The target was FliJ from Rhodobacterales, a protein of the bacterial flagellar export apparatus. Its site lay on two helical stretches, and the binder was an antibody Fv.

Target sequence: MTRKKDLARLASLSGLILDQKLAVLQSLAAEREASLQRLRDLAQNNPGKYETPQDAQVALRYNRWADARRADINITLARQTAEWLDARAEAKHAFGRAEVLRQLQGKEAK

Starting Fv: VH: EVQLVESGGGLVQPGGSLRLSCAASGFNFYLSFIHWVRQAPGKGLEWVASIQPLLDITSYADSVKGRFTISADTSKNTAYLQMNSLRAEDTAVYYCARQRALGVSSILERFLDYWGQGTLVTVSS VL: DIQMTQSPSSLSASVGDRVTITCRASQSIDDYLAWYQQKPGKAPKLLIYSASSLYSGVPSRFSGSRSGTDFTLTISSLQPEDFATYYCQQYDDLPLTFGQGTKVEIK

Predicted complex (target, then binder):
């Protein structure tokens, strides 16, 4: 009947929308994780002790460079986190809609 | 080679806590659902909880709701079951298992095609 | 919650026998039913999904069928490796629920 045909079309469309939202979310999650890894890498490269005054001087220059780079990464990470949270909320909504339409389609076929 | 490896089981006193881990490999962890299913000694299977790691969609059996928390770390391909306020009736082998969930056609296909070896939790004085 | 009533609770059979295990749902679950095999000390292994679809790598002597809310697992010619406990599981709705199990023993 018309309702059965309409539900099948809506269920198919909701599946395509969900797949699209999942693809966007996966890409944003990967970009955000890459930024988090760059922050971890900067922390691991910081030496804990200095053997000579010249070693201390090199470490101070590195720390200034690393601090500036950390600030830039944090700006990027803030934007990425906002985009990631928005995309996750959209994907959760699309998942719920697809689930409901799939369940309704199953009941209509019975 | 899909693999699921549970760890973290052991002996704990009533009221205690344990955290179980399920390390996953060989499949797309964050597009799948991960389930915990338990089996008391000599008894049948009981579903405990599930998570969709990417979306952080969780569900719990009434018997564990409020005491157990399922979570996932997608960077480590690992799911966790935090078990608090443990009781004697929580004594069981805990299995993690995979539900294949890629897109709409599989989101309601809640059968478990790969299972880990299980980890024993004993709650006893 | 959807209850799954599995029968018999145990049975004894000989190699070569045809074995039938039944599972009844407390409400309509469409074809959203799976069958598992579990040997002692091992995790369950998926046999059948969607009531009648044979999972990859499972021998063709296993089959599943549905009549309304009654589901049947059939082993056409029992082999020595088939002595195990079998569980049905519905996945129409959460919580996921299992039958109580059917132990198939050597006669």

Heavy and light chain residues carry the prefixes H: and L:, target residues carry none, and numbering runs sequentially along each chain. All structures and binding effects here were computed, and none was measured.

The site ran from S12 to E33 and from R88 to K107, mixing hydrophobic residues such as L22 and F95 with charged ones such as D19, E99 and R102. In the starting design, H:Y30, H:L31 and H:L54 covered the region from L22 to Q26. H:L55 reached both stretches, while H:F33 and H:I57 leaned on F95. From CDR-H3, H:V104 met G15 and R102, H:I107 and H:L108 lay between F95 and Q103, and H:R110 formed a salt bridge with E99. Each candidate was made from, and compared with, the best design so far, called the reference.

H:F33E/H:V104L/H:I107F/H:L108Y was predicted to weaken binding. The candidate could not be placed reliably on the target, so its contacts were unknown. A carboxylate replacing the ring beside F95 may have been costly, as may larger side chains where H:I107 and H:L108 had fitted against the helix.

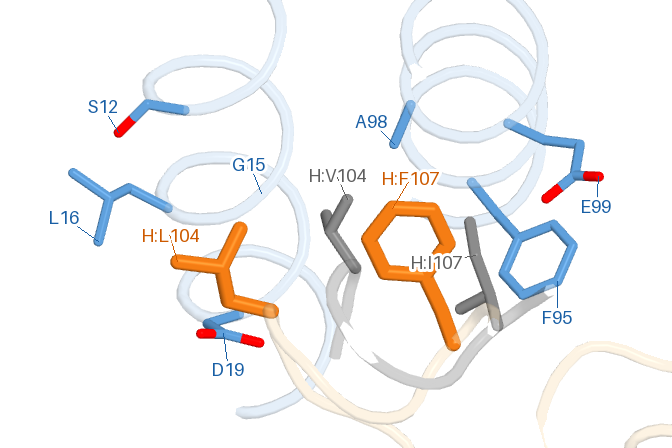
H:I107F and H:V104L near G15, F95 and E99, with old side chains in gray, new ones in orange and target residues in blue. These views use one predicted model apiece and draw its polar contacts as dashes; the text counts only contacts that most of the models share.

H:Y30Q/H:F33W/H:R110L was expected to leave binding about the same, and the reference stayed. H:Q30 only grazed Q26, H:W33 kept the contact with F95, and H:L110 gave up the salt bridge to E99. H:L102 gained L22 and F95 as H:I107 lost F95 and A98, so gains and losses may have cancelled.

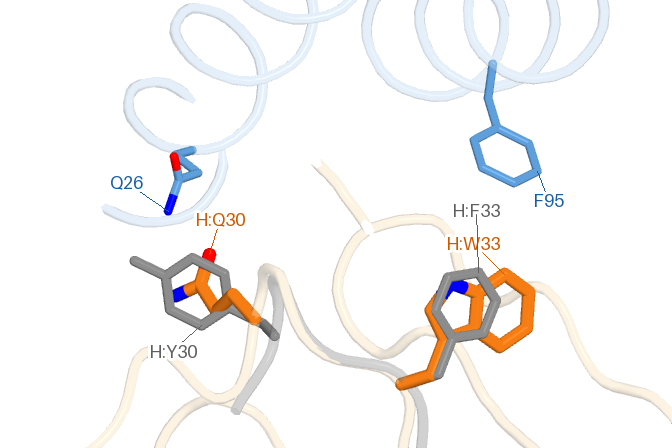
H:F33W and H:Y30Q with F95 and Q26.

The candidate H:L31F/H:I57Q/H:L108M was expected to be a weaker binder. No dependable pose emerged. All three original side chains had made nonpolar contacts, and a polar amide in place of H:I57 was plausibly a poor partner for F95, although the mutations could not be separated.

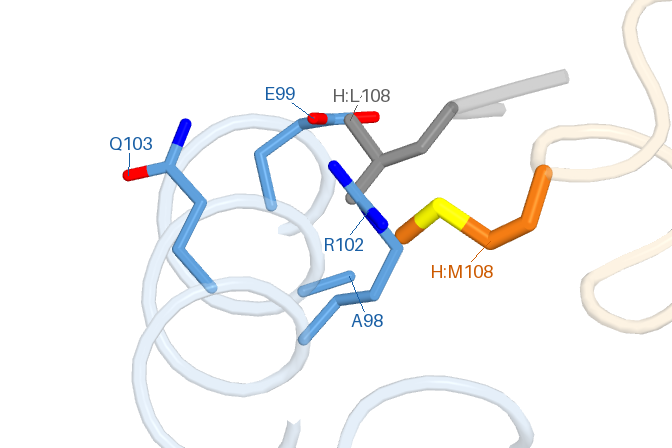
H:L108M beside A98, E99, R102 and Q103.

H:I57V/H:S106W/H:I107V was expected to hurt. Its position on the target was also uncertain. Both isoleucines had touched F95, and shortening them may have loosened that packing, while the bulky tryptophan replaced a serine with no lasting contact.

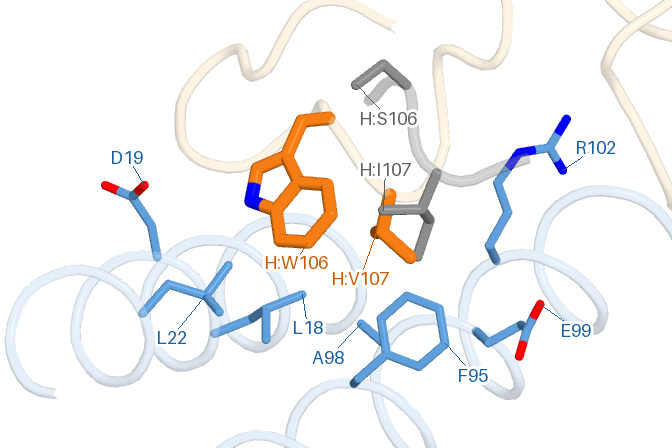
H:I107V and H:S106W among L18, L22, F95 and E99.

For H:L55V/H:S105N/H:R110H, binding was predicted to weaken greatly. Without a trustworthy pose, only the old contacts offered clues. H:L55 had spanned L22, A91, K92 and F95, probably too long a reach for valine. A mostly neutral histidine would be a poor substitute in the E99 salt bridge, and H:S105 had merely brushed R102.

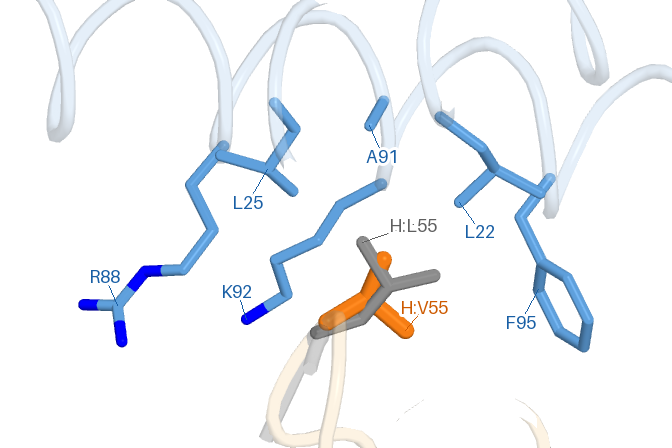
H:L55V laid onto the earlier design's pose, near L22, A91, K92 and F95.

H:L31R/H:V104F/L:D30M was predicted to strengthen binding and became the reference. H:R31 traded the leucine's contact with Q26 for a salt bridge to D19 while still lying against L22, a good use of arginine's charged tip and aliphatic stem. H:F104 kept the backbone hydrogen bond to R102 and spread over S12, G15 and L16, where the glycine probably left room for a ring. L:M30 made only faint contacts, with G106 and A109, and H:L102 picked up L22 and F95.

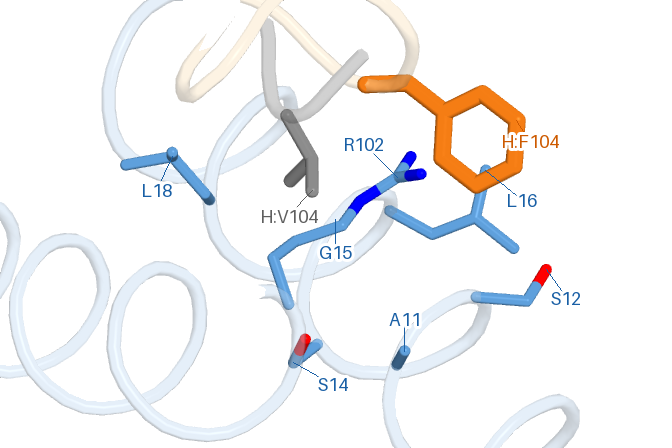
H:V104F against S12, G15, L16 and R102.

H:R31L/H:L108F/L:M30D was expected to hurt. Restoring leucine at H:31 removed the D19 salt bridge, and L:D30 held no stable contact. H:F108 lay against A98, E99 and R102, while H:F104 lost S12 and L16 and H:R110 came close to the like charge of R102. H:F104 was still present, so it was apparently not enough to preserve the earlier gain in this setting.

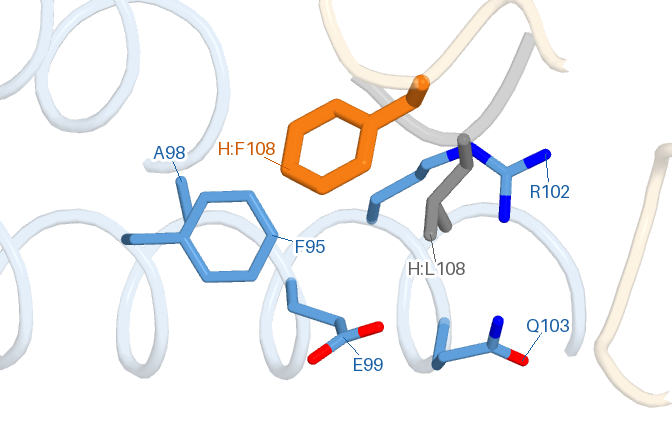
H:L108F beside A98, E99 and R102.

A much weaker binder was expected from H:R31L/H:I107Y/H:R110N. The salt bridges to D19 and E99 both disappeared. H:Y107 only skimmed F95, where isoleucine had nestled against F95, A98 and R102. Losing charge pairing on both stretches along with that packing could explain the size of the drop.

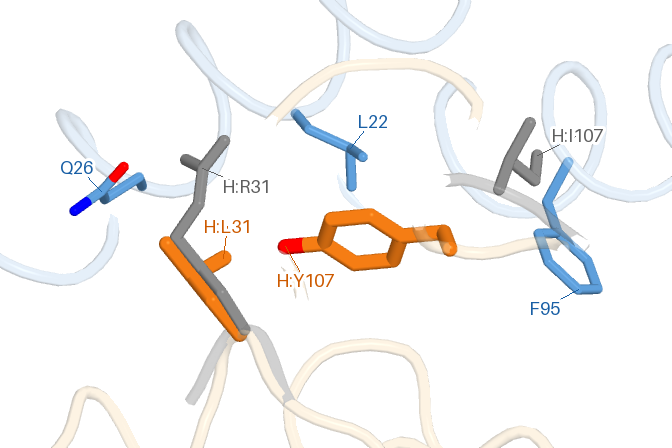
H:I107Y and H:R31L near F95, L22 and Q26, with the old binder laid onto the new pose.

H:Y30G/H:D56F/H:E109D was expected to help, and all three mutations were carried forward. H:F56 rested against R88, which the aspartate had hardly reached; an aromatic face suits arginine's long side chain and flat cationic end. H:G30 gave up most of the tyrosine's contact with Q26, but H:N28 gained a hydrogen bond to it, perhaps because room had opened. H:D109 lightly touched R102. Elsewhere, H:R31 gained A23 and H:L108 gained F95, while H:L102 lost L22 and F95 and H:F104 lost S12.

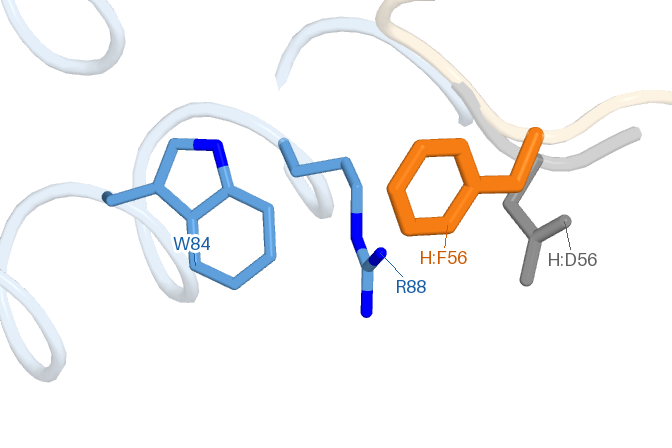
H:D56F next to W84 and R88.

H:L55N/H:F56Y/H:D109E was predicted to weaken binding sharply. The complex could not be modelled with confidence. H:Y56 kept a ring and H:E109 restored an earlier residue, so the likeliest cause was the polar asparagine where H:L55 had met L22, A91 and K92. That reading agreed with the large drop in the H:L55V candidate, though neither mutation was tested alone.

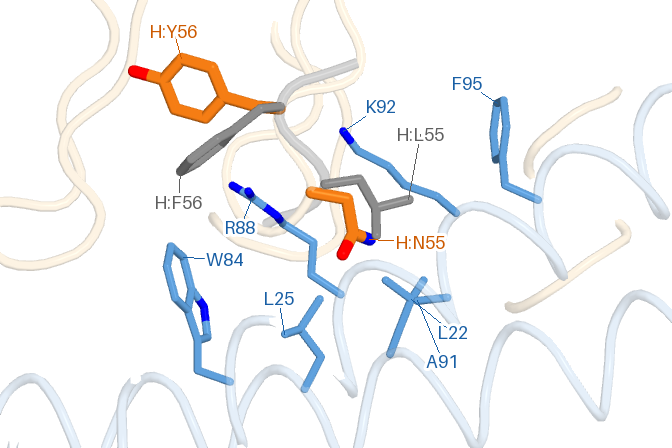
H:L55N and H:F56Y laid onto the earlier design's pose, near L22, R88, A91 and K92.

H:T58I/H:A101P/H:L108N/L:Y32D was expected to be a stronger binder and took over as the reference. H:N108 exchanged the leucine's packing across F95, A98 and E99 for a closer focus on E99, including a hydrogen bond to its backbone. H:R31 added a hydrogen bond to the D19 backbone while losing A23 and Q26, and H:L102 regained F95. H:I58, H:P101 and L:D32 had no persistent target contact, and the last gave up the tyrosine's contact with R102. Proline may have stiffened CDR-H3, but the contacts did not show what these three contributed.

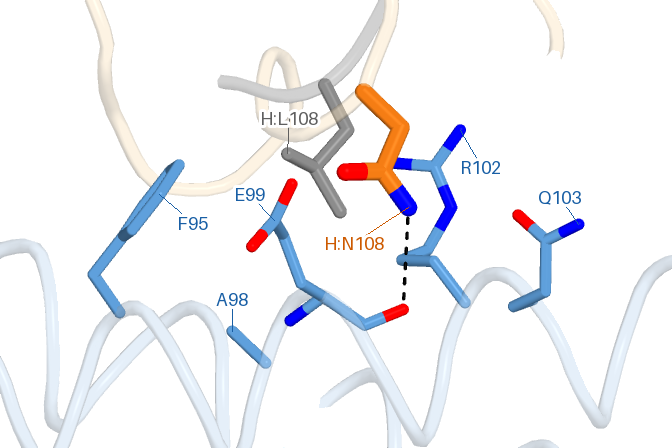
H:L108N beside F95, A98 and E99.

Weaker binding was predicted for H:R31L/H:F104V/H:I107Y/H:N108Y. H:L31 kept L22 but lost the hold on D19, and H:V104 fell away from S12, G15 and L16. H:Y107 shifted to L18, leaving A98, E99 and R102. H:Y108 covered those residues and F95, but without the hydrogen bond to E99, and its broader packing evidently did not offset the losses.

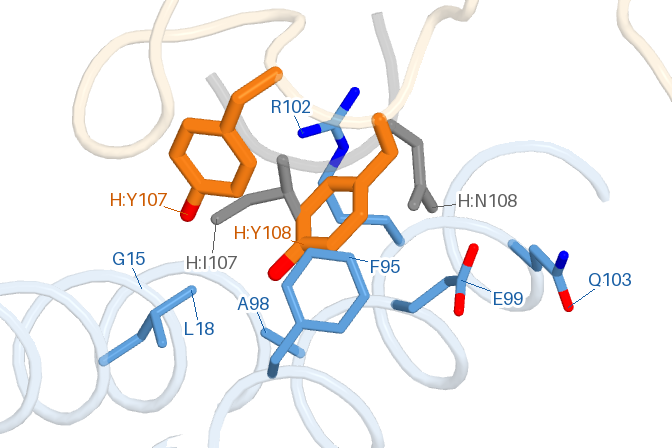
H:N108Y and H:I107Y near L18, F95, E99 and R102.

H:G30S/H:L54Q/H:G103Y/L:M30L was expected to hurt. H:Q54 kept L25 and gained a hydrogen bond to the L22 backbone, but lost Q26. Neither H:S30 nor H:Y103 engaged the target, and L:L30 met K110 where methionine had met K107. The hydrogen bonds from H:N28 to Q26 and from H:R31 to the D19 backbone vanished, and H:F104 moved off L16 toward A11, A98 and R102. Replacing the glycines may have reshaped their loops.

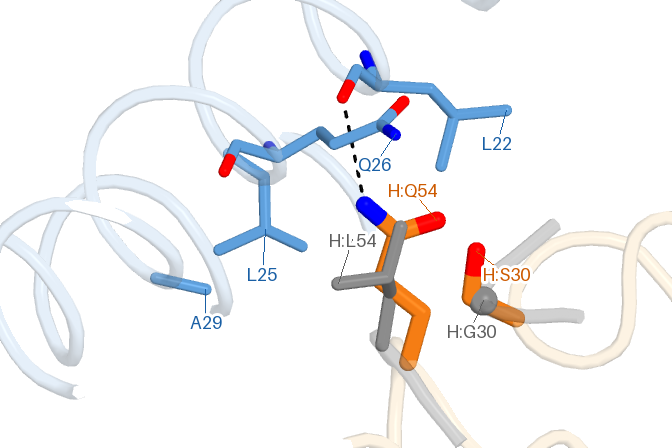
H:L54Q and H:G30S near L22, L25 and Q26.

The mutations H:P101A/H:F104V/H:N108W were predicted to weaken binding. H:V104 held G15 and L16 but no longer reached S12, and H:A101, like the proline, stayed off the target. H:W108 spread over F95, A98, E99 and R102 without the backbone hydrogen bond. H:L102 lost F95 and H:I107 lost A98, suggesting that the large ring crowded its neighbors, and H:R31 moved from L22 to Q26.

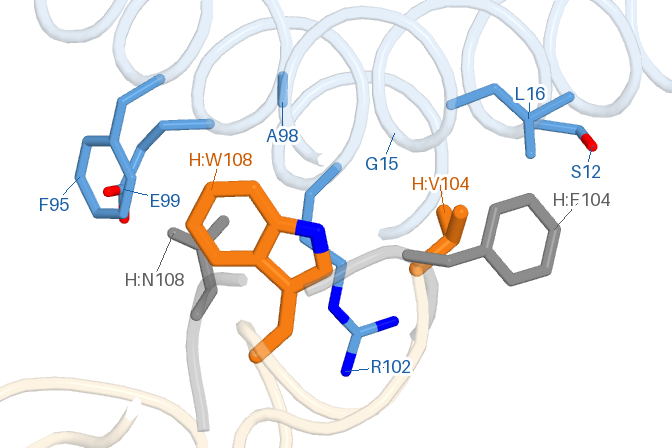
H:F104V and H:N108W with S12, G15, L16, F95 and E99.

H:G30I/H:I107G/H:N108D was expected to be a weaker binder. H:D108 touched F95 but lost the hydrogen bond and set a negative charge beside E99, a likely repulsion. H:G107 had no side chain to fill the space against A98, E99 and R102. H:I30 contacted Q26, and H:R31 now hydrogen-bonded to it, but the bonds from H:N28 to Q26 and from H:R31 to the D19 backbone were lost.

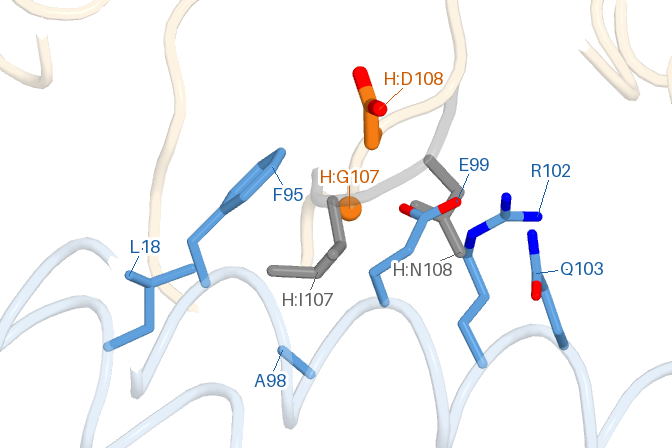
H:N108D and H:I107G beside F95, A98, E99 and R102.

The best design overall was therefore the reference established by H:T58I/H:A101P/H:L108N/L:Y32D, which also carried H:L31R/H:V104F/L:D30M and H:Y30G/H:D56F/H:E109D. It was expected to be a far stronger binder than the start, and its interface was modelled with confidence.

Final Fv: VH: EVQLVESGGGLVQPGGSLRLSCAASGFNFGRSFIHWVRQAPGKGLEWVASIQPLLFIISYADSVKGRFTISADTSKNTAYLQMNSLRAEDTAVYYCARQRPLGFSSINDRFLDYWGQGTLVTVSS VL: DIQMTQSPSSLSASVGDRVTITCRASQSIMDDLAWYQQKPGKAPKLLIYSASSLYSGVPSRFSGSRSGTDFTLTISSLQPEDFATYYCQQYDDLPLTFGQGTKVEIK

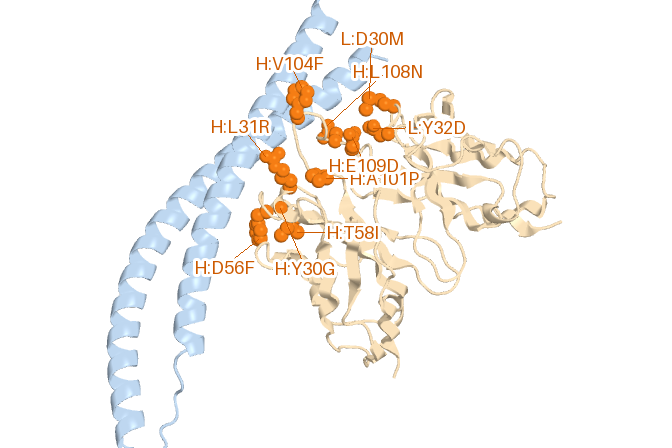
The whole final complex, with the target in pale blue, the binder in pale orange and side chains that differ from the start as orange spheres.

The predictions favored a heavy chain that spanned both helical stretches with a hydrophobic center and polar contacts around it, although no mutation was tested alone. In the center, they favored leucine at H:55 against L22, A91, K92 and F95, supported by H:F33, H:I57 and H:L102 on F95 and H:L54 on L25. Isoleucine suited H:107, against A98, E99 and R102. Phenylalanine suited H:104, over S12, G15 and L16, and H:56, against R88. Among the polar contacts, they favored arginine at H:31 for D19, glycine at H:30 with H:N28 bonding to Q26, and a small neutral amide at H:108 for the E99 backbone. H:R110 paired with E99, though one candidate lost that bridge with no net predicted cost. The light chain contributed little direct contact beyond L:M30 on K107.

The predictions disfavored candidates with shorter or polar side chains at H:55 and H:57, any of the replacements tried at H:107, or a return to leucine at H:31 or valine at H:104. At H:108, they argued against both bulky rings and a negative charge beside E99.